The target was a CinA C-terminal domain-containing protein from unclassified Chloroflexota.

Target sequence, possibly one domain of the protein: MKPLQTRLRRRKLTVAAAESCTGGLLASVLTAHSGSSEDFKGGAVVYSNEAKTIYADVAPDLIHGHGAVSSVVAGALARGARSRLNATIGLGVTGIAGPGGATPGKPVGLTYVAVDSDAYSAVKKHEWPYDREGNRLASVGAALDLLEKAME

Starting antibody Fv, numbered sequentially along each chain: VH: QVQLVQSGAEVKKPGSSVKVSCKASGGTFERYTYSWVRQAPGQGLEYLGEVDVEINLVNYNKKFKGRVTITADKSTSTAYMELSSLRSEDTAVYYCARFLSRRLGDDDPDFYWGQGTMVTVSS VL: DVVMTQSPLSLPVTLGQPASISCRSSQSLVDKKGDIYLNWFQQRPGQSPRRLIYKLSNRDSGVPDRFSGSGSGTDFTLKISRVEAEDVGVYYCMQDLRMPFTFGQGTKLEIK

Predicted complex (target, then binder):
Amino acid sequence: MKPLQTRLRRRKLTVAAAESCTGGLLASVLTAHSGSSEDFKGGAVVYSNEAKTIYADVAPDLIHGHGAVSSVVAGALARGARSRLNATIGLGVTGIAGPGGATPGKPVGLTYVAVDSDAYSAVKKHEWPYDREGNRLASVGAALDLLEKAME
Amino acid sequence: QVQLVQSGAEVKKPGSSVKVSCKASGGTFERYTYSWVRQAPGQGLEYLGEVDVEINLVNYNKKFKGRVTITADKSTSTAYMELSSLRSEDTAVYYCARFLSRRLGDDDPDFYWGQGTMVTVSS
Amino acid sequence: DVVMTQSPLSLPVTLGQPASISCRSSQSLVDKKGDIYLNWFQQRPGQSPRRLIYKLSNRDSGVPDRFSGSGSGTDFTLKISRVEAEDVGVYYCMQDLRMPFTFGQGTKLEIK
Repeated sequence: MKPLQTRLRRRKLTVAAAESCTGGLLASVLTAHSGSSEDFKGGAVVYSNEAKTIYADVAPDLIHGHGAVSSVVAGALARGARSRLNATIGLGVTGIAGPGGATPGKPVGLTYVAVDSDAYSAVKKHEWPYDREGNRLASVGAALDLLEKAME
Repeated sequence: QVQLVQSGAEVKKPGSSVKVSCKASGGTFERYTYSWVRQAPGQGLEYLGEVDVEINLVNYNKKFKGRVTITADKSTSTAYMELSSLRSEDTAVYYCARFLSRRLGDDDPDFYWGQGTMVTVSS
Repeated sequence: DVVMTQSPLSLPVTLGQPASISCRSSQSLVDKKGDIYLNWFQQRPGQSPRRLIYKLSNRDSGVPDRFSGSGSGTDFTLKISRVEAEDVGVYYCMQDLRMPFTFGQGTKLEIK
């Protein structure tokens, strides 16, 4: 994380995040080192559907139409976090860490991770094979990988 | 080019612990996941667990959870597997293996194995 | 745990002839992207294992094209189009869709 934070500061880039299944772990990693207030503008744990709308401006119709664990909602989370905090880069994470929470067509481990910026925007779909804590940590790692790509 | 060099063979008594090392050279240590697999004499392969080095994500086969500890040391480019409370049925060759971490991509044609470490557990 | 079952467990083959090894999983190995998390490993006598095939049908670097993998969600096949002397060894299927990752029992390929 230190090299990534150093690169953000040098380029005067700022990050905002909206995270669901990772439960604050992404924000914890983004703030792990001193001086993070210069690059991390803040984040929201948007664990409920209502929170996704209230804190990340995700349209309720997107959640209703696609489900909370979807490519469309992950992208909306990244955009919403970015816009609300006027950051240069937004990150969004939504998924099913388990052991429960699977639905038809959406198994445990299914996760969408998104980045939004002027230079690069993407949504990545993963199906992690781990336990709950492993799925959460893998999702954080994937979000940081997208953040790194947005700075290339 | 890429090498995974494991520590030497060990003879252990039941109830003790063993720690096997796997030193990696070639490539960027942090981009990879290091898995541990064992093979009892004349038997098949059994997965123990793995570590994604960059994020320190460790996953264990639940059969061994509580007895197995998998770690990585970035400064020495070395992965470790420690198995405690050894039993005679833990007698096996222990292999480390390296592949690109799943979060970076699912497709890595360069899957490498160490030479194996024989661990013998006898009274 | 996902159980991986191979057949046959012993496979004597005449040099130059085809060989086929079957593997079945107790659960589907297909993820939501449509990828199939079935791998094949070869272990020559006295050597460490070597991955031949990943994600059902993709050959690892340096694996000859006489090796091919195919199958569906629970039924898989490794084929060797023309067996060579260097192919002697034990072949394992392995799933990596669900923890713990699990191997089949192995198929020992021998030259008649």

Every structure and binding effect described here was predicted by computation, and none was measured.

The first step made the edit R103A in VH, within CDR-H3. Arg103 had rested against the target's Trp128 and Gly141 and formed a salt bridge with its Asp145. The variant came out far behind in the prediction, so the starting design remained the baseline. No dependable pose emerged, which left the cause open. Alanine gave up both reach and charge, and the rest of this particular interface apparently could not compensate.

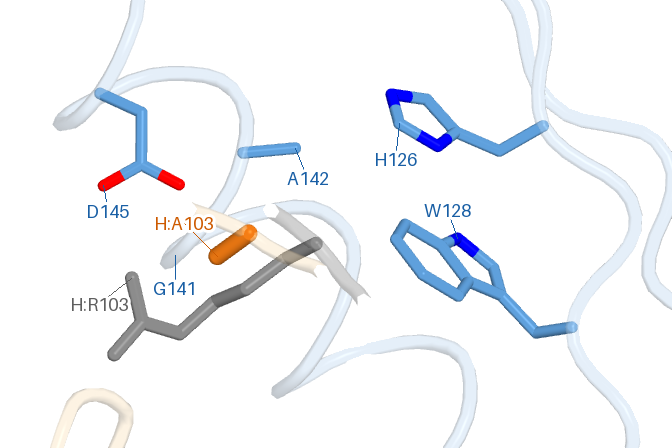
VH R103A is laid onto the starting pose near target Trp128, Gly141 and Asp145, with the old side chain in gray, the new one in orange and target residues in blue. The close-ups each come from a single predicted structure, whose polar contacts are dashed; some don't hold up in repeat predictions, and the text doesn't count them.

The second step introduced E54Y in CDR-H2 of VH, where Glu54 had made no consistent contact with the target. The edit was predicted to boost binding and joined the baseline. Tyr54 lay against Leu144 on a target helix. The ring probably helped by covering hydrophobic surface, and removing a negative charge near target Asp145 and Glu148 may also have contributed.

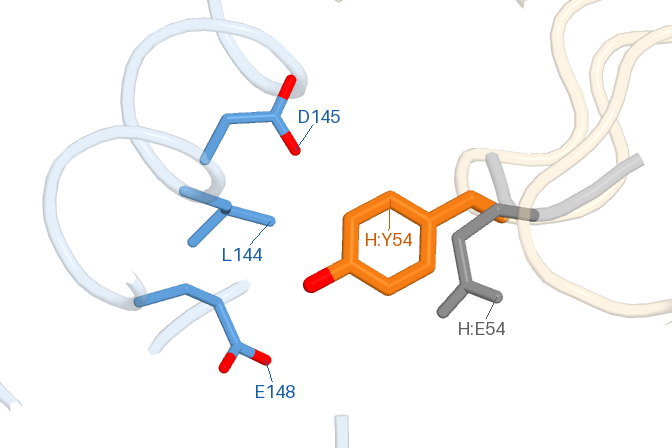
VH E54Y is shown beside target Leu144, Asp145 and Glu148.

Next came K32T in CDR-L1 of VL. Lys32 had touched the target loop at Gly105 and Pro107, donated a hydrogen bond to the Gly105 backbone, and bonded through its own backbone to target Glu127. The edit was predicted to stabilize the complex greatly and was carried forward. Thr32 let go of Gly105 but kept Pro107, and both its backbone and its side chain hydrogen-bonded to target Lys125 and Glu127. Those residues lay in a strand, and a short side chain bearing a hydroxyl likely allowed the binder loop to fit closely along it.

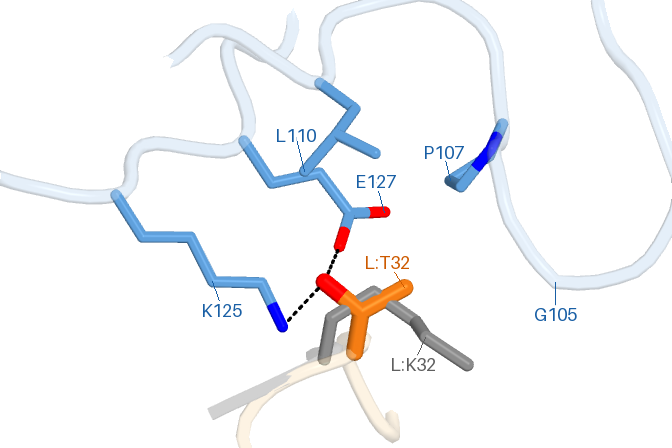
VL K32T appears with target Gly105, Pro107, Lys125 and Glu127.

The following step changed the neighboring VL residue with K33D. Lys33 had leaned against target Lys125. This edit was predicted to diminish binding and was set aside. Asp33 preserved the contact and added a salt bridge to Lys125, but VL Thr32 lost its backbone hydrogen bond to the same residue. An exposed charge pair often yields little because both partners must shed water, and here it may not have repaid the disturbance next door.

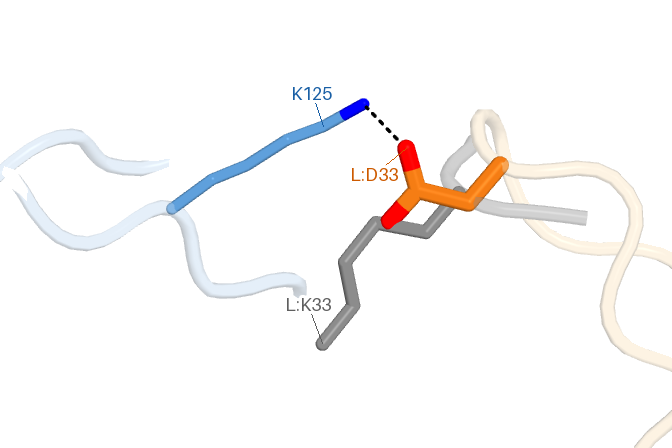
VL K33D is drawn next to target Lys125.

The edit T32D then replaced VL Thr32, which had touched target Pro107 and hydrogen-bonded to Lys125 and Glu127. The variant came out far behind in the prediction, and threonine stayed. Asp32 contacted Pro107 and formed a salt bridge with Lys125, yet of the earlier hydrogen bonds only the backbone link to Glu127 survived. Besides that loss, placing a carboxylate near target Glu127 and VL Asp31 probably carried an electrostatic cost.

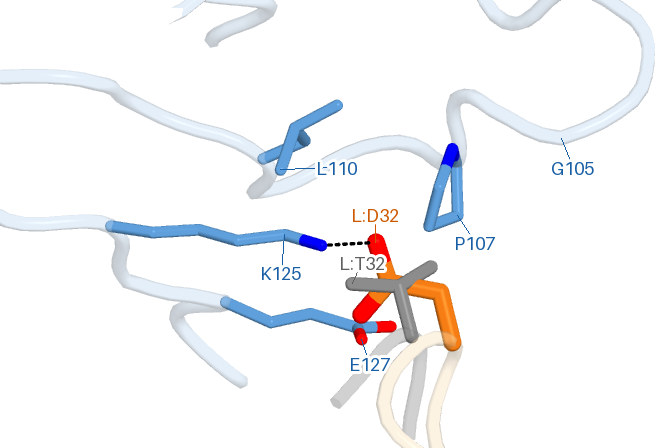
VL T32D is shown among target Pro107, Lys125 and Glu127.

The sixth step tested R103H in VH, where Arg103 still touched target Trp128 and Gly141 and paired with Asp145. It was predicted to destabilize the complex severely and was not kept. His103 met target Trp128, Gly141 and Ala142 without a salt bridge. Elsewhere, VL Asp31 came against target Glu127, while hydrogen bonds that the baseline had made from VH Tyr54 to target Glu148 and from VL Thr32 to target Lys125 disappeared. Changes in both chains suggested that accommodating the rigid ring had shifted the wider interface.

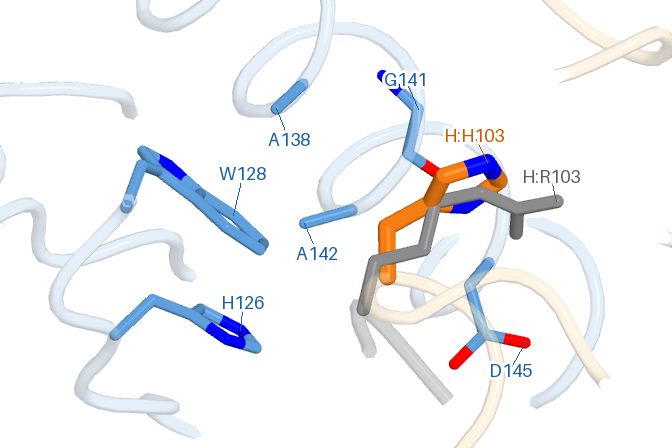
VH R103H appears with target Trp128, Gly141, Ala142 and Asp145.

The next edit, T32H, returned to VL Thr32 and its contacts with target Pro107, Lys125 and Glu127. It was predicted to diminish binding, leaving the baseline unchanged. His32 lay against target Pro107, Leu110 and Lys125, but retained only the backbone hydrogen bond to Glu127. The broader surface contact seemed a poor exchange for threonine's bonds to the strand.

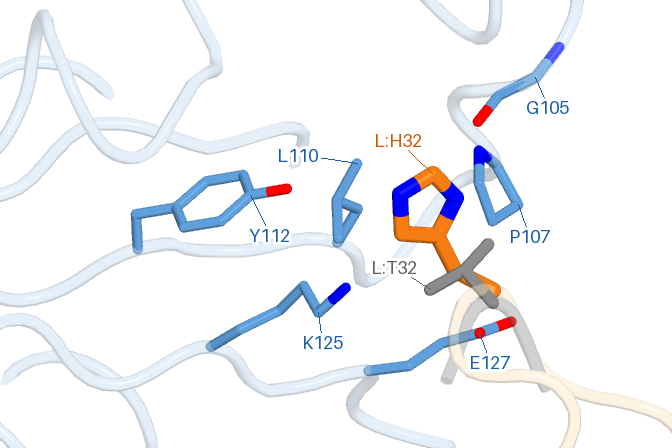
VL T32H is drawn with target Pro107, Leu110, Lys125 and Glu127.

The eighth step made D31H in VL. Asp31 had sat close to target Glu127, putting like charges side by side. The variant came out behind in the prediction and was dropped. His31 touched Glu127 and hydrogen-bonded to its backbone, and VL Arg98 gained a salt bridge to that glutamate. However, target Lys125 lost a hydrogen bond from VL Thr32 and its contact with VL Lys33. Relieving the apparent repulsion may therefore have cost the loop its fit around Lys125.

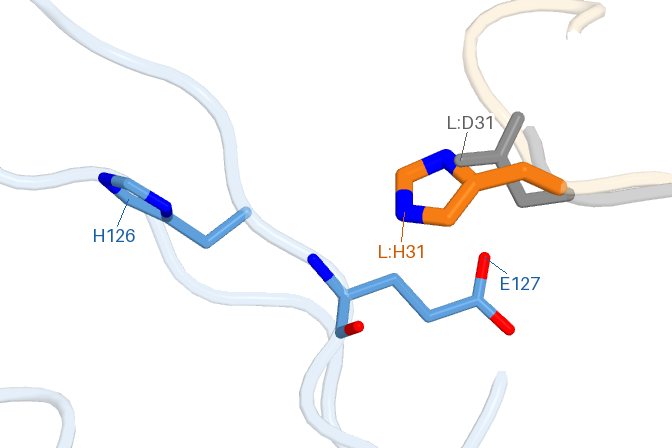
VL D31H is shown beside target His126 and Glu127.

With T32Y, a large aromatic residue took the place of VL Thr32, beside target Pro107 and bonded to Lys125 and Glu127. The edit was predicted to destabilize the complex, so the baseline held. Tyr32 spread across target Gly105, Pro107, Leu110 and Lys125, keeping just the backbone hydrogen bond to Glu127. Although tyrosine also carried a hydroxyl, it presumably held that group too far from the backbone to do threonine's job.

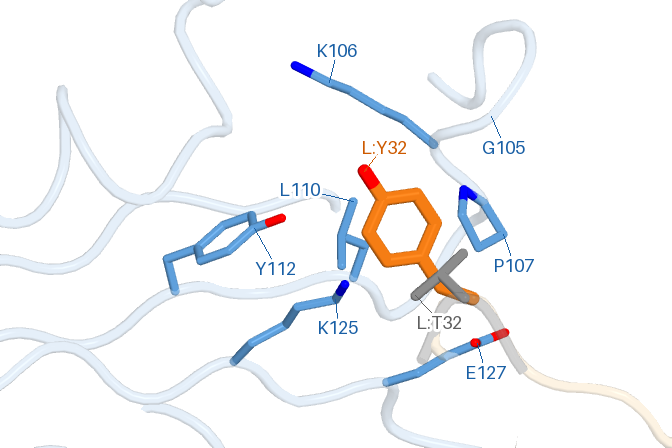
VL T32Y appears among target Gly105, Pro107, Leu110, Lys125 and Glu127.

The tenth step introduced E50Y in CDR-H2 of VH, where Glu50 had only grazed target Tyr130. The edit was predicted to diminish binding sharply and was discarded. Tyr50 pressed against Tyr130 and hydrogen-bonded to it, and VL Arg98 gained a salt bridge with target Glu127. These gains did not explain the result, although crowding by the larger side chain was one possibility.

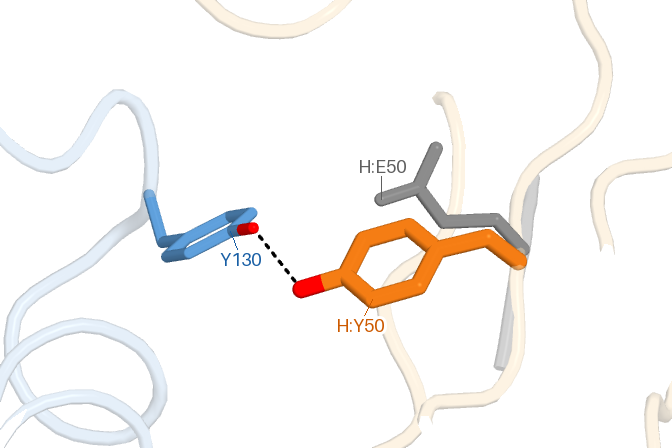
VH E50Y is drawn next to target Tyr130.

In CDR-L3 of VL, M99Q replaced a methionine that had rested on target Pro129 and Tyr130 and shared a backbone-to-backbone hydrogen bond with Pro129. The variant came out about level in the prediction, and Met99 was retained. Gln99 reproduced all of those contacts, probably because it was similar in length and flexibility and the hydrogen bond required no particular side chain.

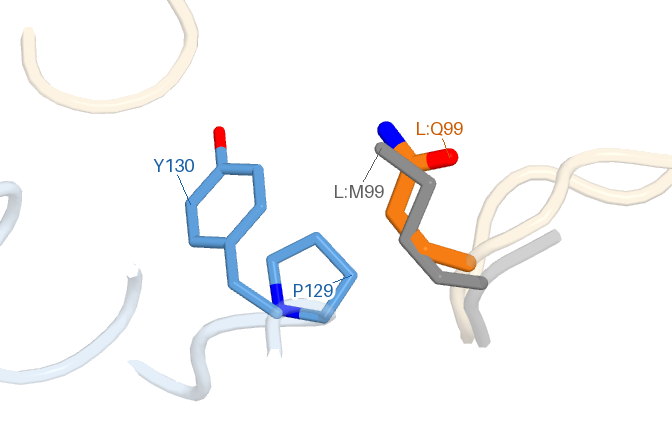
VL M99Q is shown with target Pro129 and Tyr130.

The twelfth step made R102Y in CDR-H3 of VH. Arg102 had lain against Pro129 in a target loop. The edit was predicted to destabilize the complex greatly and was not adopted. The variant could not be placed reliably on the target, so no new contacts could be assigned. A broad, stiff ring may have been unable to follow the path of the flexible arginine.

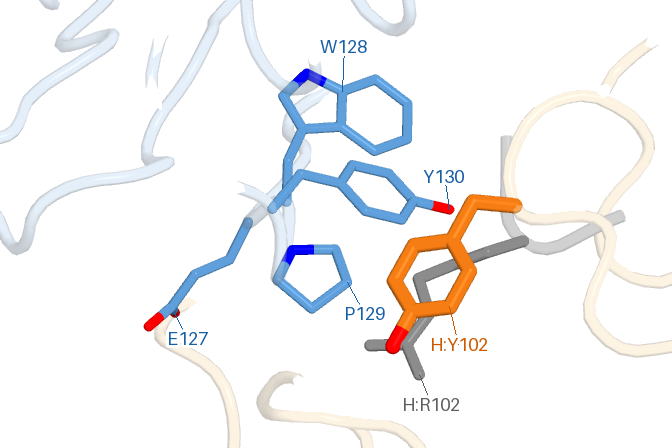
VH R102Y appears near target Glu127, Trp128, Pro129 and Tyr130.

The edit R102K exchanged the same VH arginine, with its contact to target Pro129, for another positive residue. This variant came out behind in the prediction, and arginine stayed. Lys102 only brushed target Trp128, Pro129 and Tyr130. Charge alone thus seemed insufficient, and arginine's flat guanidinium group likely offered a packing surface that lysine lacked.

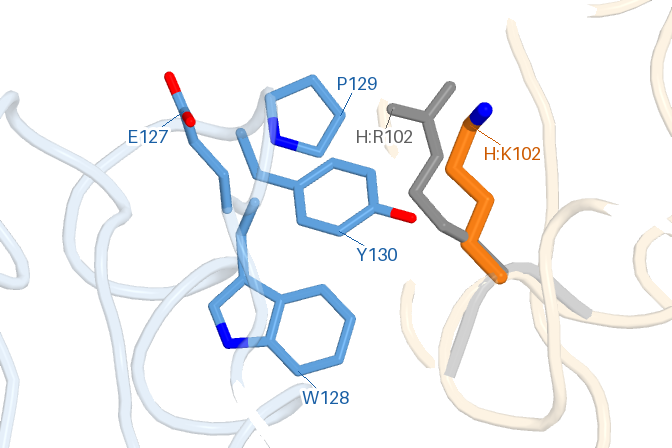
VH R102K is drawn beside target Trp128, Pro129 and Tyr130.

The next step, R102N, put a neutral amide where VH Arg102 had met target Pro129. It was predicted to diminish binding greatly, and the baseline was unchanged. No trustworthy pose was obtained. Since lysine had cost less than either tyrosine or asparagine, the position appeared to favor length and positive charge together.

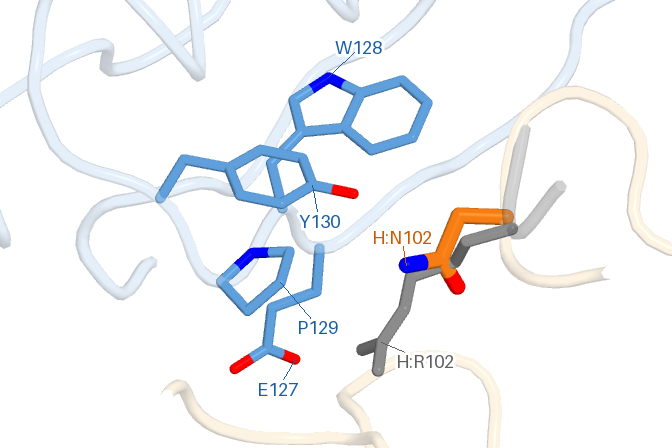
VH R102N is shown near target Glu127, Trp128, Pro129 and Tyr130.

The fifteenth step applied R103A to VH in the baseline carrying VH Tyr54 and VL Thr32. Arg103 had contacted target Trp128 and Gly141 and formed its salt bridge with Asp145. The edit was predicted to boost binding and entered the baseline. Ala103 touched only Gly141. VH Tyr54 gave up its hydrogen bond to target Glu148, settling against Gly141 and bonding to its backbone. VH Ile55 moved from target Gly141 to Ala138, which VH Leu57 no longer touched.

The small alanine probably let CDR-H2 resettle on the helix, where glycine left the backbone accessible. The same edit had come out far behind in the starting design, so its predicted effect depended on one or both of the intervening edits. The rearrangement pointed toward VH Tyr54, but no variant separated its role from that of VL Thr32.

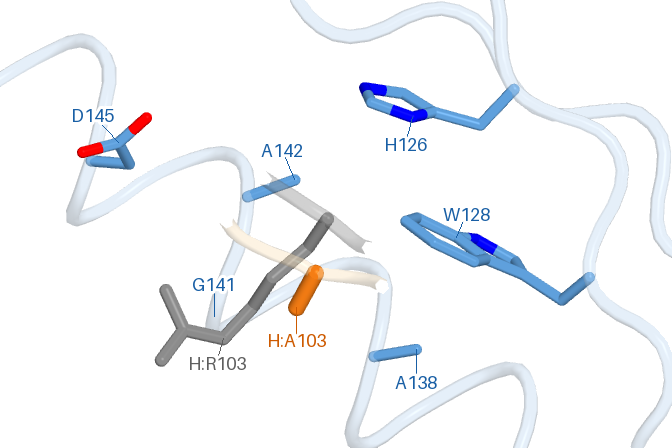
VH R103A appears with target Trp128, Ala138, Gly141 and Asp145.

The edit Y54F then removed the hydroxyl from VH Tyr54, which had covered target Gly141 and hydrogen-bonded to its backbone. Binding was predicted to remain about the same, and tyrosine was kept. Phe54 still lay on Gly141 without the hydrogen bond, suggesting that the ring supplied most of the benefit at this position.

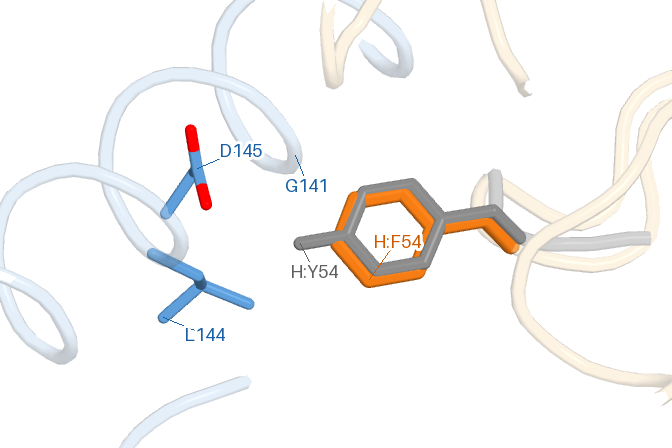
VH Y54F is drawn with target Gly141, Leu144 and Asp145.

The seventeenth step made M99W in VL, where Met99 had touched target Pro129 and Tyr130. The variant came out roughly even in the prediction and was not carried forward. Trp99 made a backbone-to-backbone hydrogen bond with Pro129 but lost methionine's packing, and VH Asn59 lost contact with Tyr130. The changes may have offset one another, and together with the glutamine result they suggested a tolerant position.

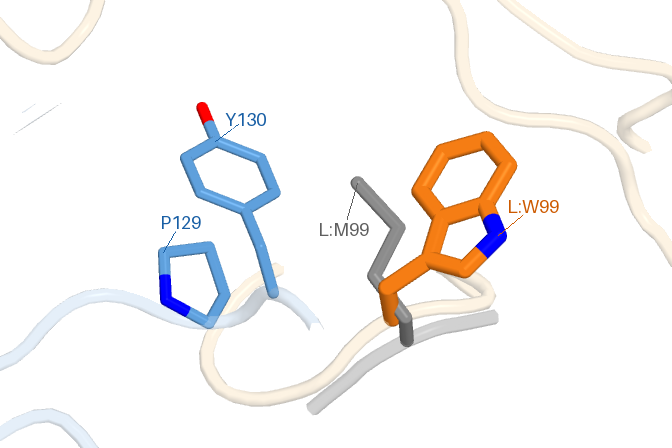
VL M99W is shown beside target Pro129 and Tyr130.

The best design overall combined VH E54Y, VH R103A and VL K32T. It came out far ahead of the starting design in the prediction, with a confidently modelled interface.

Its sequence was: VH: QVQLVQSGAEVKKPGSSVKVSCKASGGTFERYTYSWVRQAPGQGLEYLGEVDVYINLVNYNKKFKGRVTITADKSTSTAYMELSSLRSEDTAVYYCARFLSRALGDDDPDFYWGQGTMVTVSS VL: DVVMTQSPLSLPVTLGQPASISCRSSQSLVDTKGDIYLNWFQQRPGQSPRRLIYKLSNRDSGVPDRFSGSGSGTDFTLKISRVEAEDVGVYYCMQDLRMPFTFGQGTKLEIK

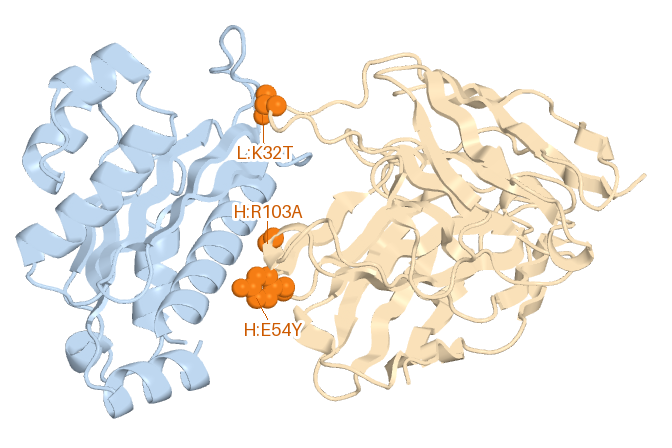
The whole final complex is shown with the target in pale blue, the binder in pale orange and the side chains that differ from the start as orange spheres.

The predictions favored a binder that engaged the target's strand, its helix and the loop between them. At the strand bearing Lys125 and Glu127, they preferred a small hydrogen-bonding residue, VL Thr32, over charged or aromatic ones, with VL Asp31 and Lys33 left in place. Along the helix, they favored an aromatic ring at VH position 54, either tyrosine or phenylalanine, over target Gly141. VH Ile55, Leu57 and Leu104 supplied further nonpolar side chains there, although none was varied. Alanine was preferred at VH position 103, but only in the design already holding VH Tyr54 and VL Thr32. At the target loop from Trp128 to Tyr130, the long, positive VH Arg102 surpassed every replacement tried, whereas VL position 99 accepted methionine, glutamine or tryptophan.

The predictions disfavored tyrosine at VH position 50, histidine at VH position 103, and CDR-L1 edits that gained a salt bridge or extra packing at the expense of the hydrogen bonds between VL Thr32 and the target strand.